A cysteine on a strand of the target sits amid this binding site, with hydrophobic neighbours beside it and charged residues on the surrounding helices. The target is nicotinate-nucleotide adenylyltransferase from Anaplasma, and the binder is a nanobody. Every structure and outcome here comes from computation, not from measurement.

Target sequence: MVVGIFGGSFDPPHEGHLHVASELAKLLRLDAVWWIVTVNPQKSKSAHSLADRISMVERIISGRMDMKVMCAGSPYSYEVVTNLQKRYTQTRFVWIAGSDTLSTMHKWYRWTELCKLLPMVLLERRGYVYNVLRMPFAVYMENERVSDLKFLLKRRRGWSIVRWKVCAASSTQIRRSAHQSA

Starting nanobody: QVQLVETGGGLVQPGGSLRLSCTASGFTIYKYSMNWVRQAPGKGLEWLSGILAGSDVTYYVDSVKGRFTISRDNAKNTLYLQMNSLQPDDTAVYFCARDFFFVRGPLRPFDYWGQGTQVTVSS

Predicted complex (target, then binder):
Amino acid sequence: MVVGIFGGSFDPPHEGHLHVASELAKLLRLDAVWWIVTVNPQKSKSAHSLADRISMVERIISGRMDMKVMCAGSPYSYEVVTNLQKRYTQTRFVWIAGSDTLSTMHKWYRWTELCKLLPMVLLERRGYVYNVLRMPFAVYMENERVSDLKFLLKRRRGWSIVRWKVCAASSTQIRRSAHQSA
Amino acid sequence: QVQLVETGGGLVQPGGSLRLSCTASGFTIYKYSMNWVRQAPGKGLEWLSGILAGSDVTYYVDSVKGRFTISRDNAKNTLYLQMNSLQPDDTAVYFCARDFFFVRGPLRPFDYWGQGTQVTVSS
């Protein structure tokens, strides 16, 4: 069983979040995606309460039998992952996110160790790969970056960034790529 | 060492009230999702209520919603269940249980359980 871990504040959750989770579930052939709604350890302001954010995610993923909402006792992704791996010893986990996460990943608790615990896959939905690859996580963890997703999953560590849109080699391929975006 | 100890059970008449307590040691109760579960005579475990880690967010099974209230006192490291309008089919052993995660839905394995406290609702 291979499960994607999709963590975030989801404040509010939106169609872009669902798009990332859905596309990566298909691309990685995930059996499930667990949406981890984060609690805030430092009392940062949020637009919506934790209960409201959970309910909104449940609404967005309604009808997806392969998705569920969870909360964890820690806002720190490292602790979430270590607890998941300890509890679910027969499950393989993959951390999934949008590439915009790279702007803050270097601030996460034990961020240099996280991609050594499990594979991480980021979806770039816009054309700004250059901007995200210059972020501190991407630069510092360059030696852990893997372009081949099958090798990444087999290796069980490292990270990859994938582009949502297929390279446009012809107008026919552009139209087919737009069809594949859902 | 993690330990959970339930108290406050007893005999009560139909329509009565009880307040259950679960005192935790070996961990900070606020950092975990805490749950109440019961087992009626000859029946399986039934999840009743939970309070999420790091918050005051609470959930209830429909059969106890409006009658039972889960709460937490962080200074005393204690979980509570206020039970009102008790009826004979509420007769059970009541357990508190700890989980690092919270998921709405069917009963799931918890990492630590108390030994339970008996609640009997009878004339």
């Amino acid at each position: 069983m291979v499960v994607g871990i999709f963590g975030g504040s989801f404040d509010p959750p939106h169609e872009g979040h669902l798009h990332v989770a859905s596309e990566l579930a298909k691309l990685l052939r995930l059996d499930a995606v667990w949406w981890i709604v984060t609690v805030n350890p430092q009392k940062s302001k949020s637009a919506h309460s934790l209960a409201d954010r959970i309910s909104m995610v449940e609404r967005i993923i309604s009808g997806r039998m392969d998705m569920k909402v969870m909360c964890a006792g820690s806002p720190y992704s490292y602790e979430v992952v270590t607890n998941l791996q300890k509890r679910y010893t027969q499950t393989r986990f993959v951390w999934i996110a949008g590439s915009d996460t790279l702007s803050t990943m270097h601030k996460w608790y034990r961020w240099t160790e996280l991609c050594k615990l499990l594979p991480m896959v980021l979806l770039e939905r816009r054309g700004y790969v250059y901007n995200v690859l210059r972020m501190p996580f991407a630069v510092y963890m360059e030696n852990e970056r893997v372009s081949d997703l099958k090798f990444l999953l087999k290796r069980r560590r490292g990270w990859s960034i994938v582009r949502w849109k297929v390279c446009a080699a012809s107008s026919t391929q552009i139209r087919r790529s737009a069809h594949q975006s859902a | 060492q993690v330990q959970l100890v339930e108290t406050g059970g007893g005999l009560v008449q139909p329509g009565g009230s009880l307040r259950l307590s679960c005192t935790a040691s070996g961990f900070t109760i606020y950092k975990y999702s805490m749950n109440w579960v019961r087992q009626a005579p000859g029946k399986g475990l039934e999840w009743l209520s939970g309070i999420l880690a790091g918050s005051d967010v609470t959930y209830y099974v429909d059969s106890v919603k409006g009658r039972f209230t889960i709460s937490r006192d962080n200074a005393k490291n204690t979980l509570y269940l206020q039970m009102n309008s008790l009826q004979p089919d509420d007769t059970a052993v009541y357990f508190c249980a700890r989980d690092f995660f919270f998921v709405r839905g069917p009963l799931r394995p918890f990492d630590y359980w108390g030994q339970g406290t008996q609640v009997t609702v009878s004339s």

Residues are numbered sequentially along each chain, without an antibody numbering scheme. In the starting model, the nanobody's CDR3 loop runs along target residues K68 to S74 and reaches the helices carrying E58 and R87, while CDR2 meets target L50, A51 and C71. Each mutant is compared with its parent, the best design so far.

## Mutant 1: D99->Q

D99->Q in CDR3 gives a far poorer predicted binder. The aspartate forms a salt bridge with target R87, whereas the glutamine mutant cannot be placed reliably on the target. Glutamine can form hydrogen bonds but is longer and neutral, so the missing negative charge is a likely cause. The parent keeps D99.

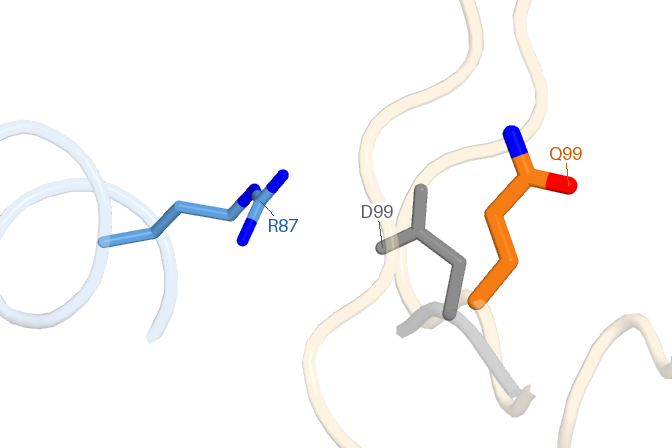
D99->Q beside target R87, with the old side chain in gray, the new one in orange and the target in blue. The close-ups each come from a single predicted structure, whose polar contacts are dashed; some don't hold up in repeat predictions, and the text doesn't count them.

## Mutant 2: F101->L

With F101->L in CDR3, computed binding goes down sharply. The phenylalanine lies against target M70, A72, N83 and L84, between strand and helix. The leucine mutant has no dependable bound model. Leucine is also hydrophobic, but it may be too small to fill this space as the ring does.

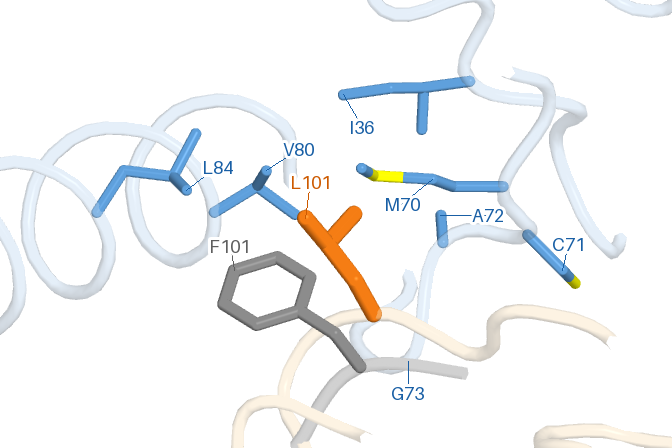
F101->L among target residues including M70, A72, V80 and L84.

## Mutant 3: R104->P

R104->P, further along CDR3, brings a large predicted loss. Arginine rests against target E58 and pairs with its charge; with proline, the nanobody's placement becomes uncertain. Proline both removes the charge and restricts the backbone, and this mutant cannot separate those effects.

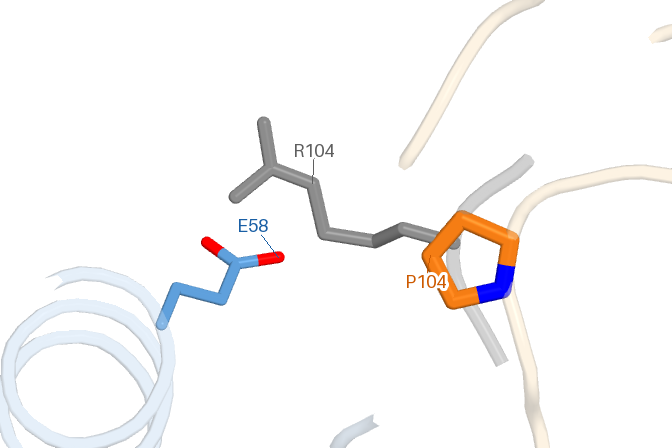
R104->P next to target E58.

## Mutant 4: G54->L

G54->L in CDR2 makes a much better predicted binder. Glycine has no lasting contact with the target, while leucine reaches V39 and G73 in the target's loops. The added side chain probably buries surface that glycine leaves uncovered. This mutant becomes the parent.

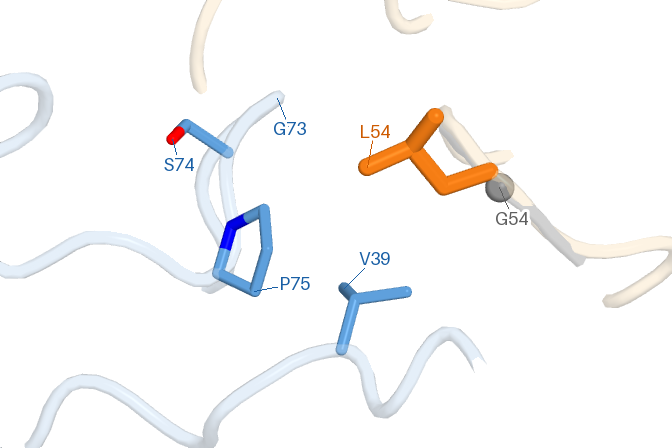
G54->L with target V39, G73, S74 and P75.

## Mutant 5: L54->Y

The L54->Y mutant is expected to be a much weaker binder than its parent. Tyrosine meets target V39 and G73 just as leucine does, so the contacts alone do not explain the difference. A bulky ring with a polar tip may fit these loops less comfortably. L54 stays.

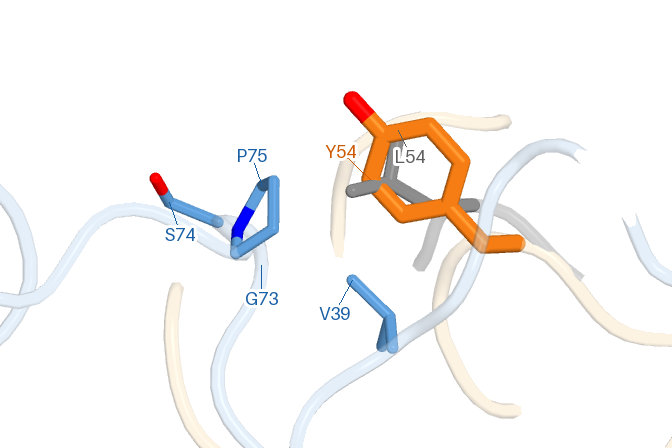
L54->Y with target V39, G73, S74 and P75.

## Mutant 6: S55->F

S55->F, at the next CDR2 position, sends computed binding far down. Serine only grazes target L50, and the phenylalanine mutant yields no trustworthy arrangement of the complex. A nearby leucine might seem a natural partner for phenylalanine, but there may be too little room for the ring.

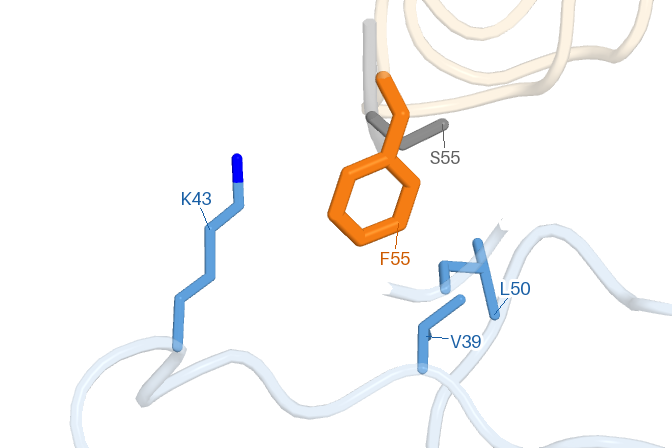
S55->F near target V39, K43 and L50.

## Mutant 7: F101->Y

F101->Y in CDR3 produces a large predicted loss. Tyrosine retains the contacts with target M70, A72, N83 and L84, and adds hydrogen bonds to the backbone of V80 and L84. These may not repay the cost of stripping water from a hydroxyl and fitting it into a largely nonpolar space. Together with the leucine mutant, this suggests a close match to phenylalanine.

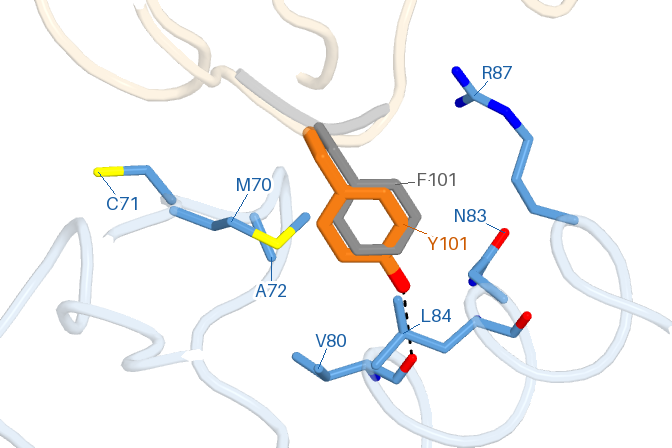
F101->Y among target residues including M70, A72, V80, N83 and L84.

## Mutant 8: Y59->F

Y59->F in CDR2 gives a poorer predicted binder. Tyrosine brushes target A51 and I54, while phenylalanine settles against I54. That firmer contact does not account for the outcome. The hydroxyl may suit a partly exposed position, and the parent retains it.

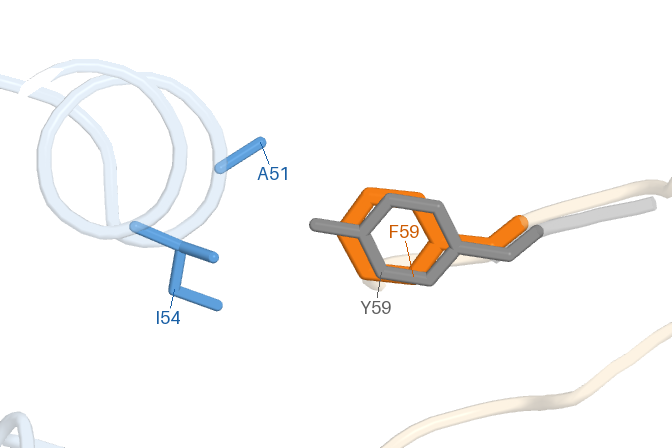
Y59->F beside target A51 and I54.

## Mutant 9: F100->L

Computed binding drops steeply with F100->L in CDR3. Phenylalanine covers target A72, G73, S74 and N83, and its backbone forms a hydrogen bond with that of G73. The leucine mutant's contacts cannot be assigned with confidence. The broad, flat ring plausibly helps hold the two backbones together.

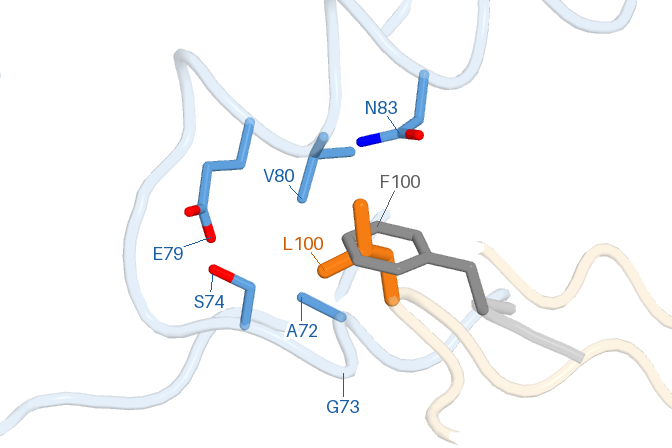
F100->L with target residues including A72, G73, S74 and N83.

## Mutant 10: L54->V

L54->V in CDR2 is a predicted loss. Valine still touches target V39 but gives up leucine's contact with G73, probably because it is shorter. Across the residues tried here, leucine appears to offer enough reach without the bulk of an aromatic ring.

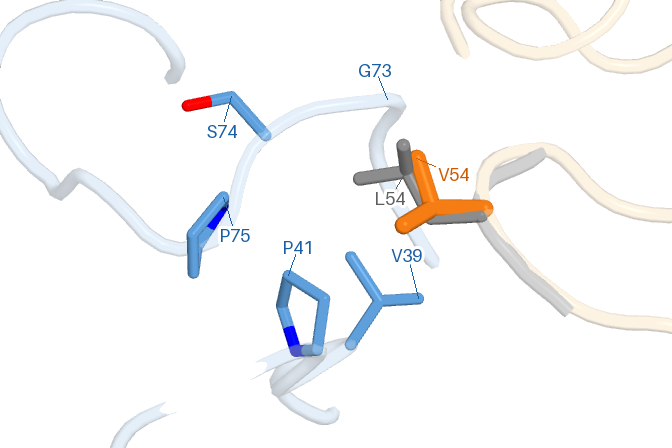
L54->V with target V39, P41, G73, S74 and P75.

## Mutant 11: S55->E

With S55->E in CDR2, the nanobody is expected to be a weaker binder. Where serine skims target L50, glutamate leans on both K43 and L50. Its neighbours also shift: binder L52 gains contact with target L50, while binder V57 loses it. This rearrangement, or a charge beside a hydrophobic residue, may outweigh any attraction to the lysine. S55 remains.

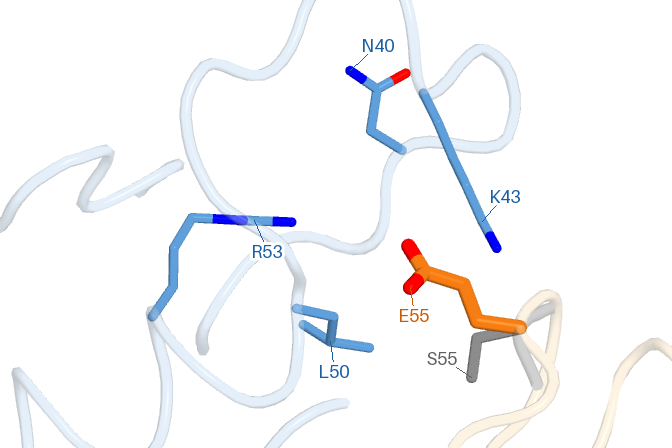
S55->E near target N40, K43, L50 and R53.

## Mutant 12: R104->Y

R104->Y in CDR3 yields a far poorer predicted binder. The parent's arginine makes a salt bridge with target E58, and with tyrosine the model finds no convincing way to seat the nanobody. Tyrosine lacks proline's backbone restriction, so the loss of positive charge is the simplest explanation covering both substitutions.

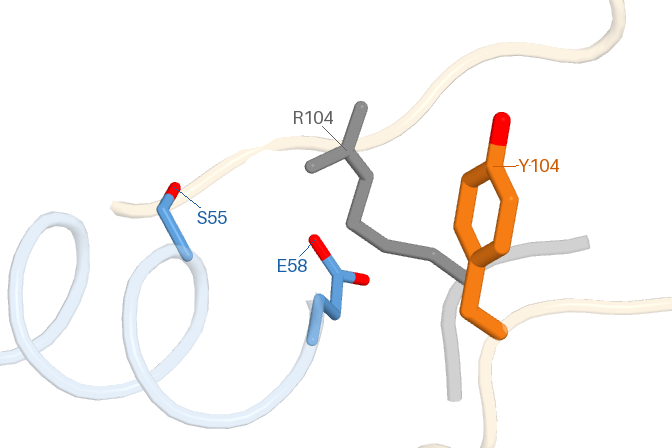
R104->Y beside target S55 and E58.

## Mutant 13: L52->I

With L52->I in CDR2, computed binding goes up. In the current parent, leucine rests on target C71, whereas isoleucine engages both C71 and L50. The two side chains are the same size, so branching closer to the backbone probably helps span strand and helix. I52 is carried forward alongside L54.

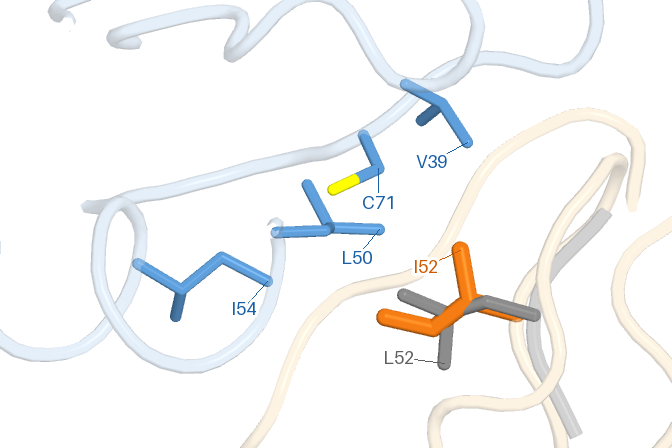
L52->I with target V39, L50, I54 and C71.

## Mutant 14: P106->S

P106->S in CDR3 brings a predicted gain. Neither residue makes a persistent contact with the target, so direct interactions offer no explanation. Serine may free the loop to adopt a more suitable shape. S106 joins the parent.

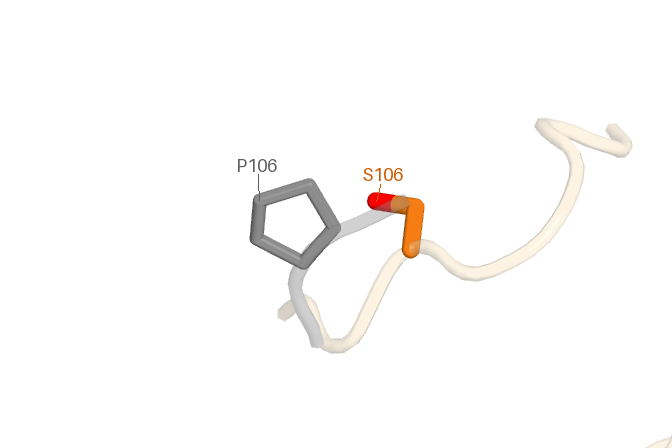
P106->S, with no target residue close enough to be drawn.

## Mutant 15: I52->A

I52->A in CDR2 is expected to give a much weaker binder. Isoleucine sits against target L50 and C71, while alanine only just reaches C71. Binder F102 now nestles against that cysteine, apparently without making up for the missing hydrophobic bulk. The parent keeps I52.

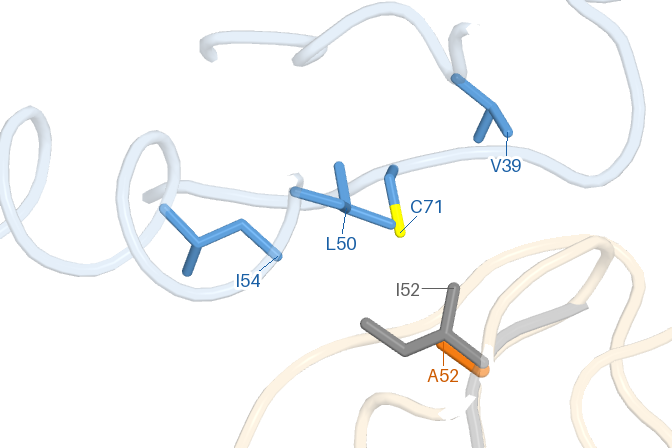
I52->A with target V39, L50, I54 and C71.

## The resulting design

The best design carries L52->I, G54->L and P106->S, and is a far better predicted binder than the starting nanobody.

Final sequence: QVQLVETGGGLVQPGGSLRLSCTASGFTIYKYSMNWVRQAPGKGLEWLSGIIALSDVTYYVDSVKGRFTISRDNAKNTLYLQMNSLQPDDTAVYFCARDFFFVRGSLRPFDYWGQGTQVTVSS

Its interface is modelled with confidence. Here binder L54 lies against target G73 and makes a backbone hydrogen bond to N40, although its earlier contact with V39 is no longer evident. Binder P109 also makes a backbone hydrogen bond to target R87.

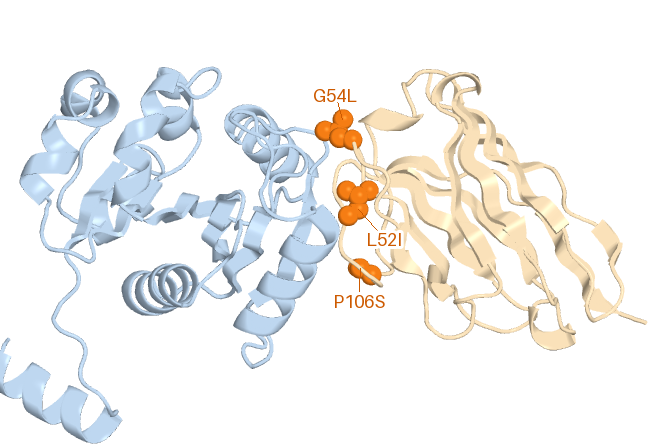
The final complex, with the target in pale blue, the nanobody in pale orange and the side chains from L52->I, G54->L and P106->S as orange spheres.

## What this target wants

The predictions favor an aromatic CDR3 core flanked by complementary charges. Binder F100 covers the target surface around G73, and binder F101 fits between target M70 and L84. Leucine serves poorly at either position, as does tyrosine at 101. Binder D99 supplies a negative charge for target R87, and binder R104 a positive one for target E58. The backbone hydrogen bond between binder F102 and target C71 is present in both the starting and final models, though no substitution tests that position.

In CDR2, the predictions favor medium-sized aliphatic side chains: isoleucine at 52 against target L50 and C71, and leucine at 54 reaching target G73. They also prefer a small serine at binder position 55, tyrosine over phenylalanine at 59, and serine over proline at 106 in CDR3.

The changes to avoid, by these predictions, are neutralizing either salt bridge, shortening the side chains at 52 or 54, placing a ring at 54 or 55, and putting glutamate at 55. An added contact or hydrogen bond does not by itself raise computed binding; the side chain's size, shape and polarity also need to suit its surroundings.